# Editing a minibinder against a phage antirepressor protein

The target is a phage antirepressor protein, or possibly one domain of it.

Target sequence: MYKAKGYSDDWIEKRMRGIQVREQLTNEWKNRGVGGDKEYAILTAEISKATFGMNPSQYKKFKSLKRENLRDHMNDLELIFSMLGEASTTEIAKNKNTQGFIQNKTTAKQGGNVAGNARKELERKSEKRISTKQNYLTTPENQKALR

The starting design is an 84-residue minibinder: MSEEFKEAKKKIKEFAKEKGKGNSPLFLVLEVALDEVEKVKRERGKGKISEEEREKLELLFEAILKKIPEIAAKVLKVILSLLD

Modelled complex:
């Protein structure tokens, strides 16, 4: 699937790892009393906003996406910071033994801030933004590498 | 993946298990960060990674390791050897 679209093996591995991190997070939310897709979407938006300064809808607009999956259009670093925010949220929820939507919304902000603070420090020292407008609608990352 | 990076991942997984942290999703993120080091070194070929690249990678690991301080010193030692 991704390989047929021209994505590199390295990128595919990161993308698959991100799916695992996301599944662990949603399983924690389920086990901690978060009430389904609407609440998951709100918590996901909190993590994204804290991590990147943009909720998923804003991020998609930033990348000129409509219905496409946002993470299929993230580069390696964007995927890593996405995973860091979600993995941190899972860890904080476990450590604090959070229950219910409100407590998990607080930990979603906290987990996203772990990744967001790291992102800001990296951007400051590198003088380059982590989030890019680049997408892969026509030119997947590995197509440039394979020339 | 080089044997060097496979061994590093194995060591880090062992450190995590010693501290009861083997199931933490932060180790998935740590493994991905190690893959990024390998990618950067592979792209440099026989050249050294730049100071900017090294600093970027060190900041990434610092952010991750803040959340798993129990193994941070051991993991950092492994990472620094890979960055050389």
């Amino acid at each position: 699937m991704y390989k047929a679209k021209g994505y590199s093996d390295d990128w595919i591995e990161k993308r698959m790892r991100g799916i695992q991190v996301r599944e662990q997070l949603t399983n924690e939310w389920k086990n901690r009393g978060v009430g389904g897709d609407k609440e998951y979407a709100i918590l996901t938006a909190e993590i994204s906003k804290a991590t990147f300064g943009m909720n998923p809808s804003q991020y998609k607009k930033f990348k000129s996406l409509k219905r496409e999956n946002l993470r299929d259009h993230m580069n390696d670093l964007e995927l890593i910071f996405s995973m860091l925010g979600e993995a941190s949220t899972t860890e904080i929820a476990k450590n604090k033994n959070t229950q219910g939507f409100i407590q998990n919304k607080t930990t979603a902000k906290q987990g996203g801030n772990v990744a967001g603070n790291a992102r800001k420090e990296l951007e400051r020292k590198s003088e380059k933004r982590i989030s890019t407008k680049q997408n892969y609608l026509t030119t997947p990352e590995n197509q440039k590498a394979l020339r | 993946m080089s044997e060097e990076f496979k061994e590093a991942k194995k060591k880090i997984k062992e450190f995590a298990k010693e501290k009861g942290k083997g199931n933490s999703p932060l180790f998935l993120v740590l493994e991905v960060a190690l893959d990024e080091v390998e990618k950067v070194k592979r792209e440099r070929g026989k050249g050294k990674i730049s100071e900017e690249e090294r600093e970027k990678l060190e900041l990434l690991f610092e952010a991750i390791l803040k959340k798993i301080p129990e193994i941070a010193a051991k993991v950092l030692k492994v990472i620094l050897s890979l960055l050389d």

The site is helical, with a hydrophobic centre around target Leu77, Ile80, Met83, Leu84 and Ala87, bordered by charged residues including Lys14, Arg17, Asp76 and Glu91. The binder's second helix makes most of the initial contacts, while its third reaches target Glu121 and Leu122. All structures and binding effects here are computed and would need testing at the bench.

Every edit is to the binder, and each variant is compared with its parent sequence, the best design so far.

1. For asparagine 23 to tyrosine with alanine 33 to leucine, the predicted outcome is a large gain of affinity. Asn23 only grazes target Gln24 and Lys94, whereas Tyr23 packs against and hydrogen-bonds to Gln24 and has a backbone hydrogen bond with Lys94. Leu33 reaches target Ile80, where alanine has no steady contact, plausibly burying more hydrophobic surface. The pose also shifts, and binder Leu60 gains target Leu77 and Phe81. The credit cannot be divided, and both edits carry forward.

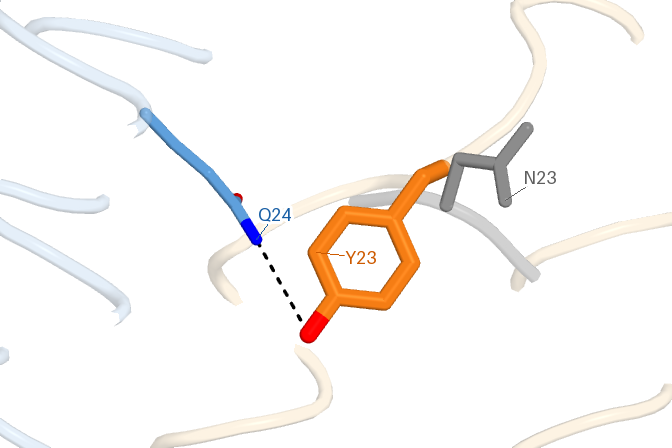
Asparagine 23 to tyrosine beside target Gln24, with the old side chain gray, the new one orange and target residues blue. Here and below, any dashes link polar atoms that lie close in one sampled model; the discussion ignores those that don't recur across predictions.

2. The variant with leucine 28 to alanine and leucine 60 to phenylalanine is predicted to be a much weaker binder than the parent sequence. In the parent, Leu28 lies against target Arg17, Gln20 and Val21, and Leu60 against target Leu77, Phe81 and Leu122. The variant cannot be placed reliably, so lost packing at one patch and crowding at the other are only guesses. Neither edit is kept.

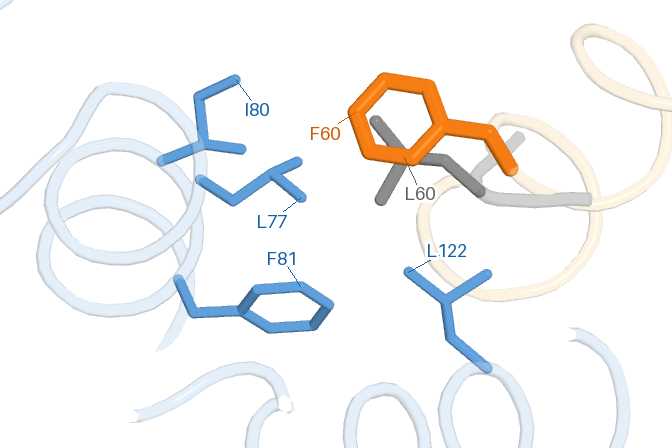
Leucine 60 to phenylalanine, with target Leu77, Ile80, Phe81 and Leu122.

3. Compared with the parent sequence, the binder carrying tyrosine 23 to histidine, valine 32 to tyrosine and lysine 39 to asparagine shows a large loss of predicted affinity. No dependable pose emerges. Val32 normally sits among target Lys14, Arg17, Ile80 and Met83, where tyrosine may not fit, but Tyr23's hydrogen bond to target Gln24 and Lys39's salt bridge to target Asp10 are also at stake. The parent stands.

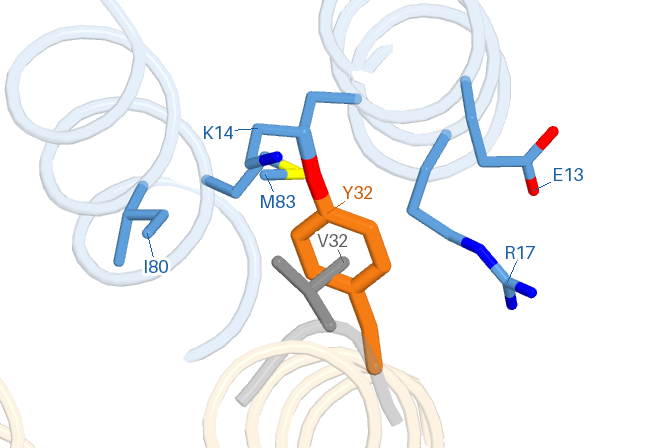
Valine 32 to tyrosine, with target Lys14, Arg17, Ile80 and Met83.

4. The call for leucine 26 to methionine with glutamate 36 to tryptophan is that predicted binding is sharply down. Position 26 trades target Ala87 for Leu84 and Ser88. Trp36 spreads over target Lys14, Asp76, Leu77 and Ile80 but forfeits glutamate's salt bridge to Lys14, while binder Val29 loses target Leu84. The broader packing apparently does not compensate, and both edits are dropped.

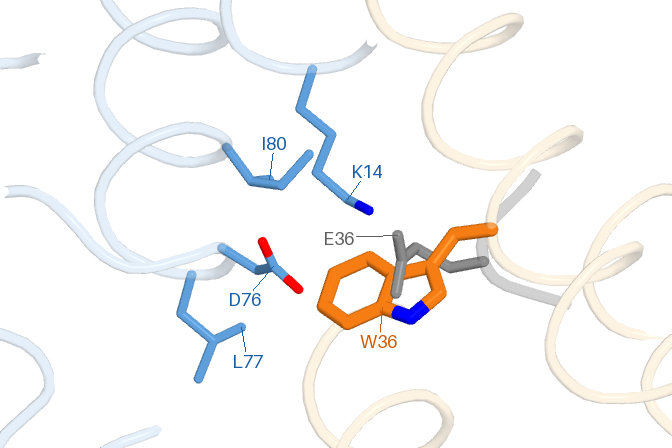
Glutamate 36 to tryptophan, with target Lys14, Asp76, Leu77 and Ile80.

5. Here leucine 59 to isoleucine with lysine 67 to glutamine raises predicted binding. Position 59 moves from target Lys125 onto Ala118, Glu121 and Leu122. Lys67 rests on target Asn117 and Ala118, whereas Gln67 hydrogen-bonds to target Ser88 and touches Val114; a neutral amide is a natural partner for a hydroxyl. Binder Lys21 also gains a salt bridge to target Glu91, although binder Leu60 loses some packing. Both edits join the parent sequence.

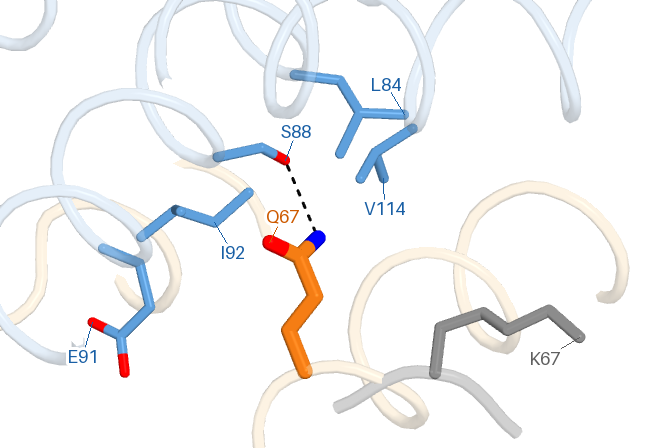
Lysine 67 to glutamine, with the old binder laid onto the new pose, near target Ser88, Glu91 and Val114.

6. Change proline 25 to tyrosine, valine 29 to tyrosine and lysine 56 to tryptophan, and the binder ends up much weaker in the prediction. Tyr25 leaves target Ala87 and hydrogen-bonds to Glu28, Tyr29 extends from target Met83 to Ile80 and Leu84, and Trp56 adds target Ile80. However, binder Lys21 loses target Glu91 and binder Leu28 loses target Arg17, suggesting that the rings disturb the surrounding fit. None is kept.

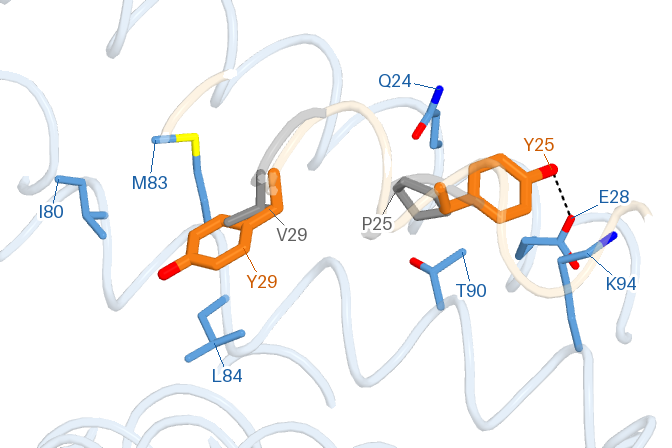
Proline 25 and valine 29, each to tyrosine, with target Gln24, Glu28, Ile80, Met83 and Leu84.

7. For leucine 28 to phenylalanine with alanine 63 to glutamate, the predicted outcome is a large loss of affinity. Phe28 meets target Arg17, Gln20 and Val21 as leucine does, but without the backbone hydrogen bond to Arg17. Ala63 skims target Leu84, Val114 and Ala118, while Glu63 presses on Ala118. A carboxylate in such nonpolar surroundings may be costly to strip of water. The parent is unchanged.

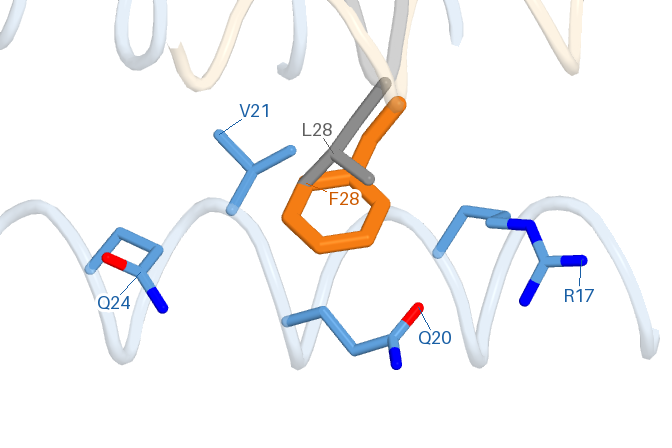
Leucine 28 to phenylalanine, with target Arg17, Gln20, Val21 and Gln24.

8. The variant with tyrosine 23 to phenylalanine and glutamine 67 to asparagine is predicted to bind more weakly than the parent sequence. Tyr23 by now makes only glancing contact, and Phe23 settles against target Gln24. Asn67, a methylene shorter than glutamine, touches target Val114 and Asn117 but misses the Ser88 hydrogen bond, a plausible source of the loss. Both edits are set aside.

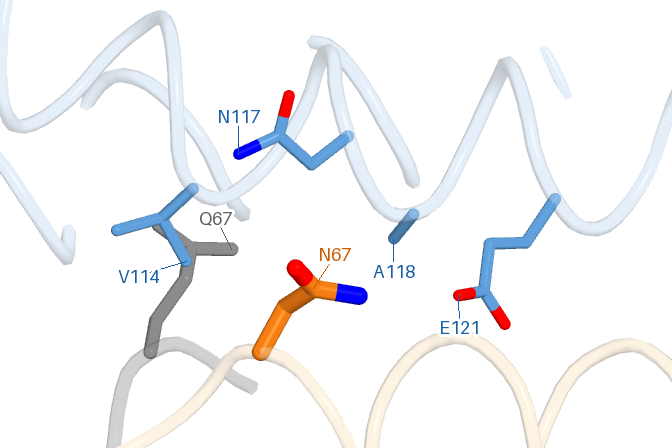
Glutamine 67 to asparagine, with the old binder laid onto the new pose, near target Val114, Asn117 and Ala118.

9. Relative to the parent sequence, the binder carrying lysine 21 to glycine and glutamate 36 to tyrosine shows a loss of computed affinity. Glycine gives up the salt bridge to target Glu91 and a hydrogen bond to target Asn95. Tyr36 covers the same residues as the earlier tryptophan and likewise cannot pair its charge with target Lys14. Either missing ion pair could matter, and the parent stays.

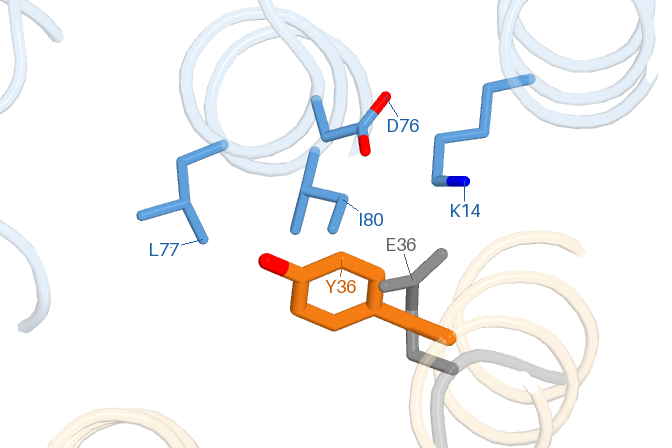
Glutamate 36 to tyrosine, with target Lys14, Asp76, Leu77 and Ile80.

10. The call for tyrosine 23 to asparagine, leucine 28 to isoleucine and leucine 57 to phenylalanine is that predicted binding is up. The restored Asn23 brushes target Gln24 and Lys94, much as tyrosine does. Ile28 keeps packing against target Arg17 and Val21, but loses Gln20 and the backbone hydrogen bond. Position 57 has no lasting target contact either way. The contacts do not explain this gain, and all three edits carry forward.

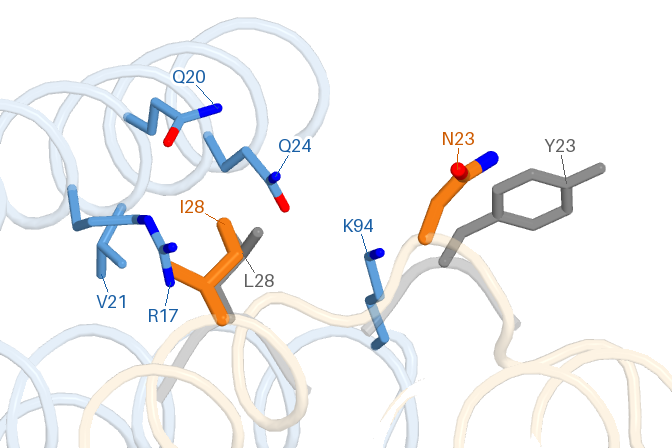
Leucine 28 to isoleucine and tyrosine 23 to asparagine, with target Arg17, Gln20, Val21, Gln24 and Lys94.

11. Here proline 25 to serine with valine 32 to histidine greatly lowers predicted binding. Proline rests on target Gln24, Ala87 and Thr90; serine keeps Ala87, adds Val21 and a backbone hydrogen bond to Gln24, and loses Thr90. His32 has the same neighbours as valine, but a larger, polar ring may suit target Ile80 and Met83 poorly. Losing proline's rigidity could also contribute. Neither edit is retained.

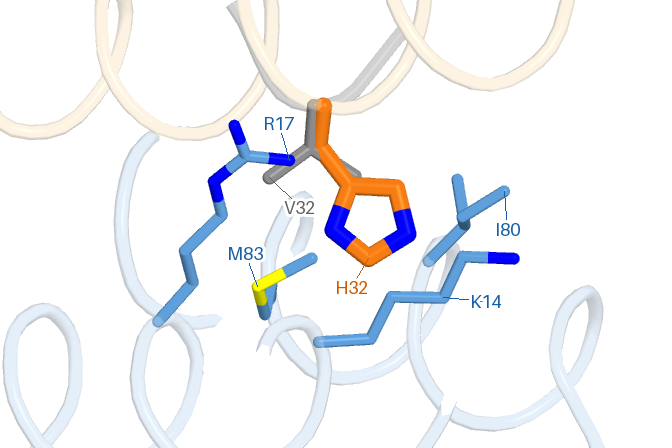
Valine 32 to histidine, with target Lys14, Arg17, Ile80 and Met83.

12. Change serine 24 to glutamate and glutamine 67 to serine, and the binder is expected to end up weaker. Position 24 exchanges a hydrogen bond to target Glu91 for a salt bridge to target Lys94. Ser67 seems too short to replace glutamine, losing the hydrogen bond to target Ser88 and scarcely reaching Val114. Binder Ile64 also slips off target Leu84. The parent sequence holds.

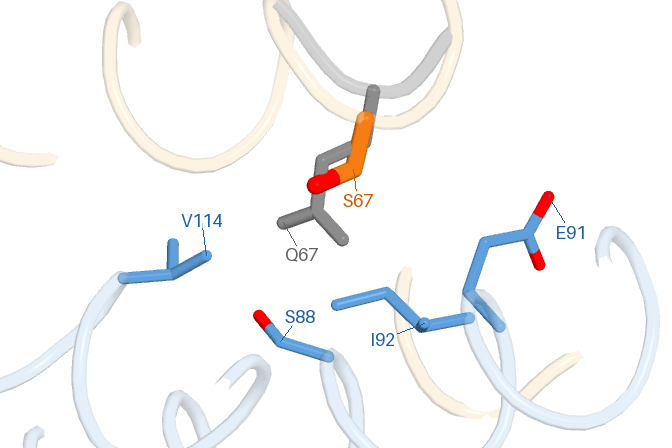
Glutamine 67 to serine, with target Ser88, Glu91, Ile92 and Val114.

13. For isoleucine 59 to alanine with glutamine 67 to threonine, the predicted outcome is a loss of affinity. Where Ile59 covers target Ala118, Glu121 and Leu122, alanine only grazes Ala118. Thr67 lies against target Glu91 and gives up Ser88 and Val114. Shortening both side chains probably loosens the third helix's hold, and the edits are discarded.

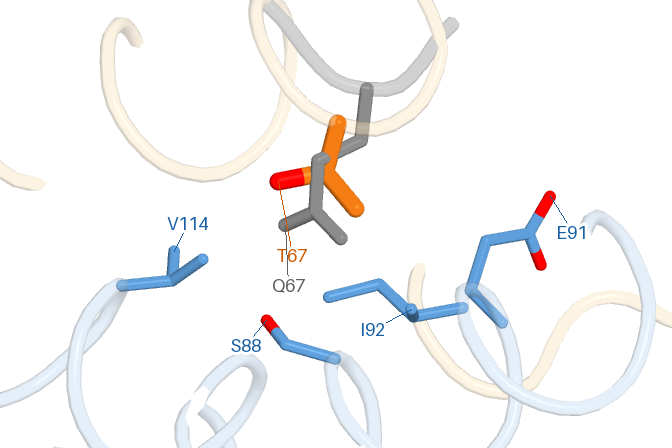
Glutamine 67 to threonine, with target Ser88, Glu91, Ile92 and Val114.

14. The variant with glutamate 36 to aspartate and lysine 39 to arginine is about level with the parent sequence in predicted binding. Asp36 loses target Ile80 but preserves the salt bridge to target Lys14, and position 39 switches its salt bridge from target Asp76 to Asp10. This edge seems tolerant when the charges are conserved. The parent is retained.

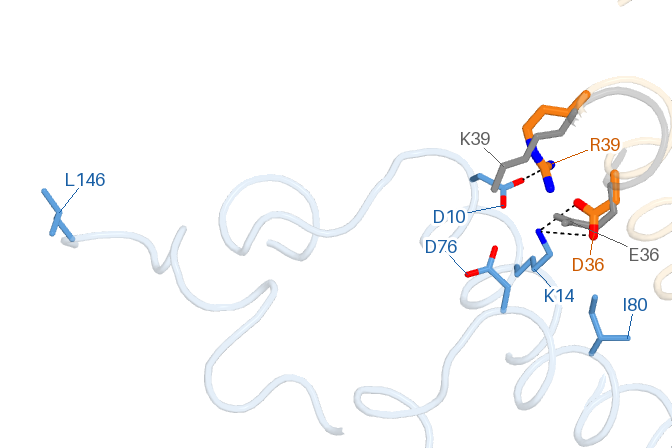
Glutamate 36 to aspartate and lysine 39 to arginine, with target Asp10, Lys14, Asp76 and Ile80.

15. Against the parent sequence, the binder carrying leucine 33 to tyrosine and isoleucine 59 to methionine shows a large loss of modelled affinity. Tyr33 still meets target Ile80, while Met59 trades target Ala118 for Lys125. Binder Lys56 and Leu60 lose target Leu77 and Ile80 respectively, so the longer side chains may unsettle the hydrophobic centre. Neither goes forward.

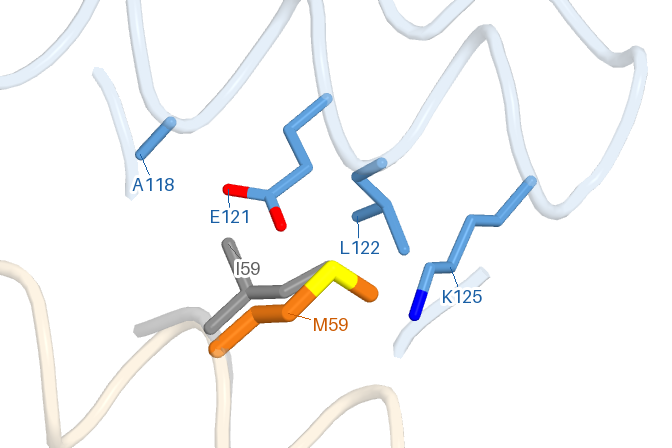
Isoleucine 59 to methionine, with target Ala118, Glu121, Leu122 and Lys125.

16. The call for lysine 21 to glutamine with alanine 63 to glutamate is that predicted binding is down. Neutral Gln21 loses the salt bridge to target Glu91 and finds no steady replacement. Glu63 again puts a charge against target Ala118, which alanine hardly touches, and binder Gln67 loses target Val114. Either edit could be responsible, and neither is kept.

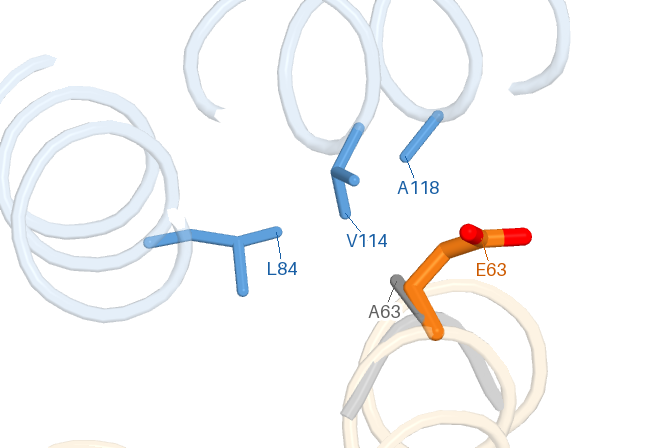
Alanine 63 to glutamate, with target Leu84, Val114 and Ala118.

The best design overall is variant 10: MSEEFKEAKKKIKEFAKEKGKGNSPLFIVLEVLLDEVEKVKRERGKGKISEEEREKFEILFEAILKQIPEIAAKVLKVILSLLD

It differs from the start by leucine 28 to isoleucine, alanine 33 to leucine, leucine 57 to phenylalanine, leucine 59 to isoleucine and lysine 67 to glutamine. It is predicted to bind far better than the starting design, with a confidently modelled interface.

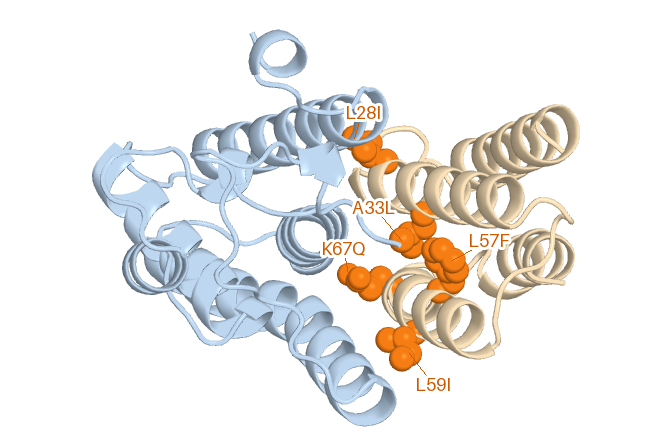
The final complex, with the target pale blue, the binder pale orange and side chains that differ from the start as orange spheres.

Because the edits come in groups, preferences at single positions remain inferences. The predictions favor aliphatic side chains over the target's hydrophobic centre: binder Val29, Val32, Leu33, Leu60 and Ile64 covering target Ile80, Phe81, Met83 and Leu84. Around these, binder Pro25 and Leu26 sit on target Ala87, binder Ile28 on target Arg17 and Val21, and binder Ile59 on target Ala118 and Leu122.

Among the binder's polar positions, the predictions favor glutamine at 67, long enough to hydrogen-bond to target Ser88, and lysine at 21 and serine at 24 for target Glu91. They also favor an acid at 36 for target Lys14, with either lysine or arginine at 39 near a target aspartate. They disfavor variants that put aromatic rings at binder positions 25, 28, 29, 32, 33, 36, 56 or 60, trim 28 or 59 to alanine, shorten 67, or place glutamate at 63. On this surface, predicted affinity tends to follow close fit and preserved polar pairs more than added bulk.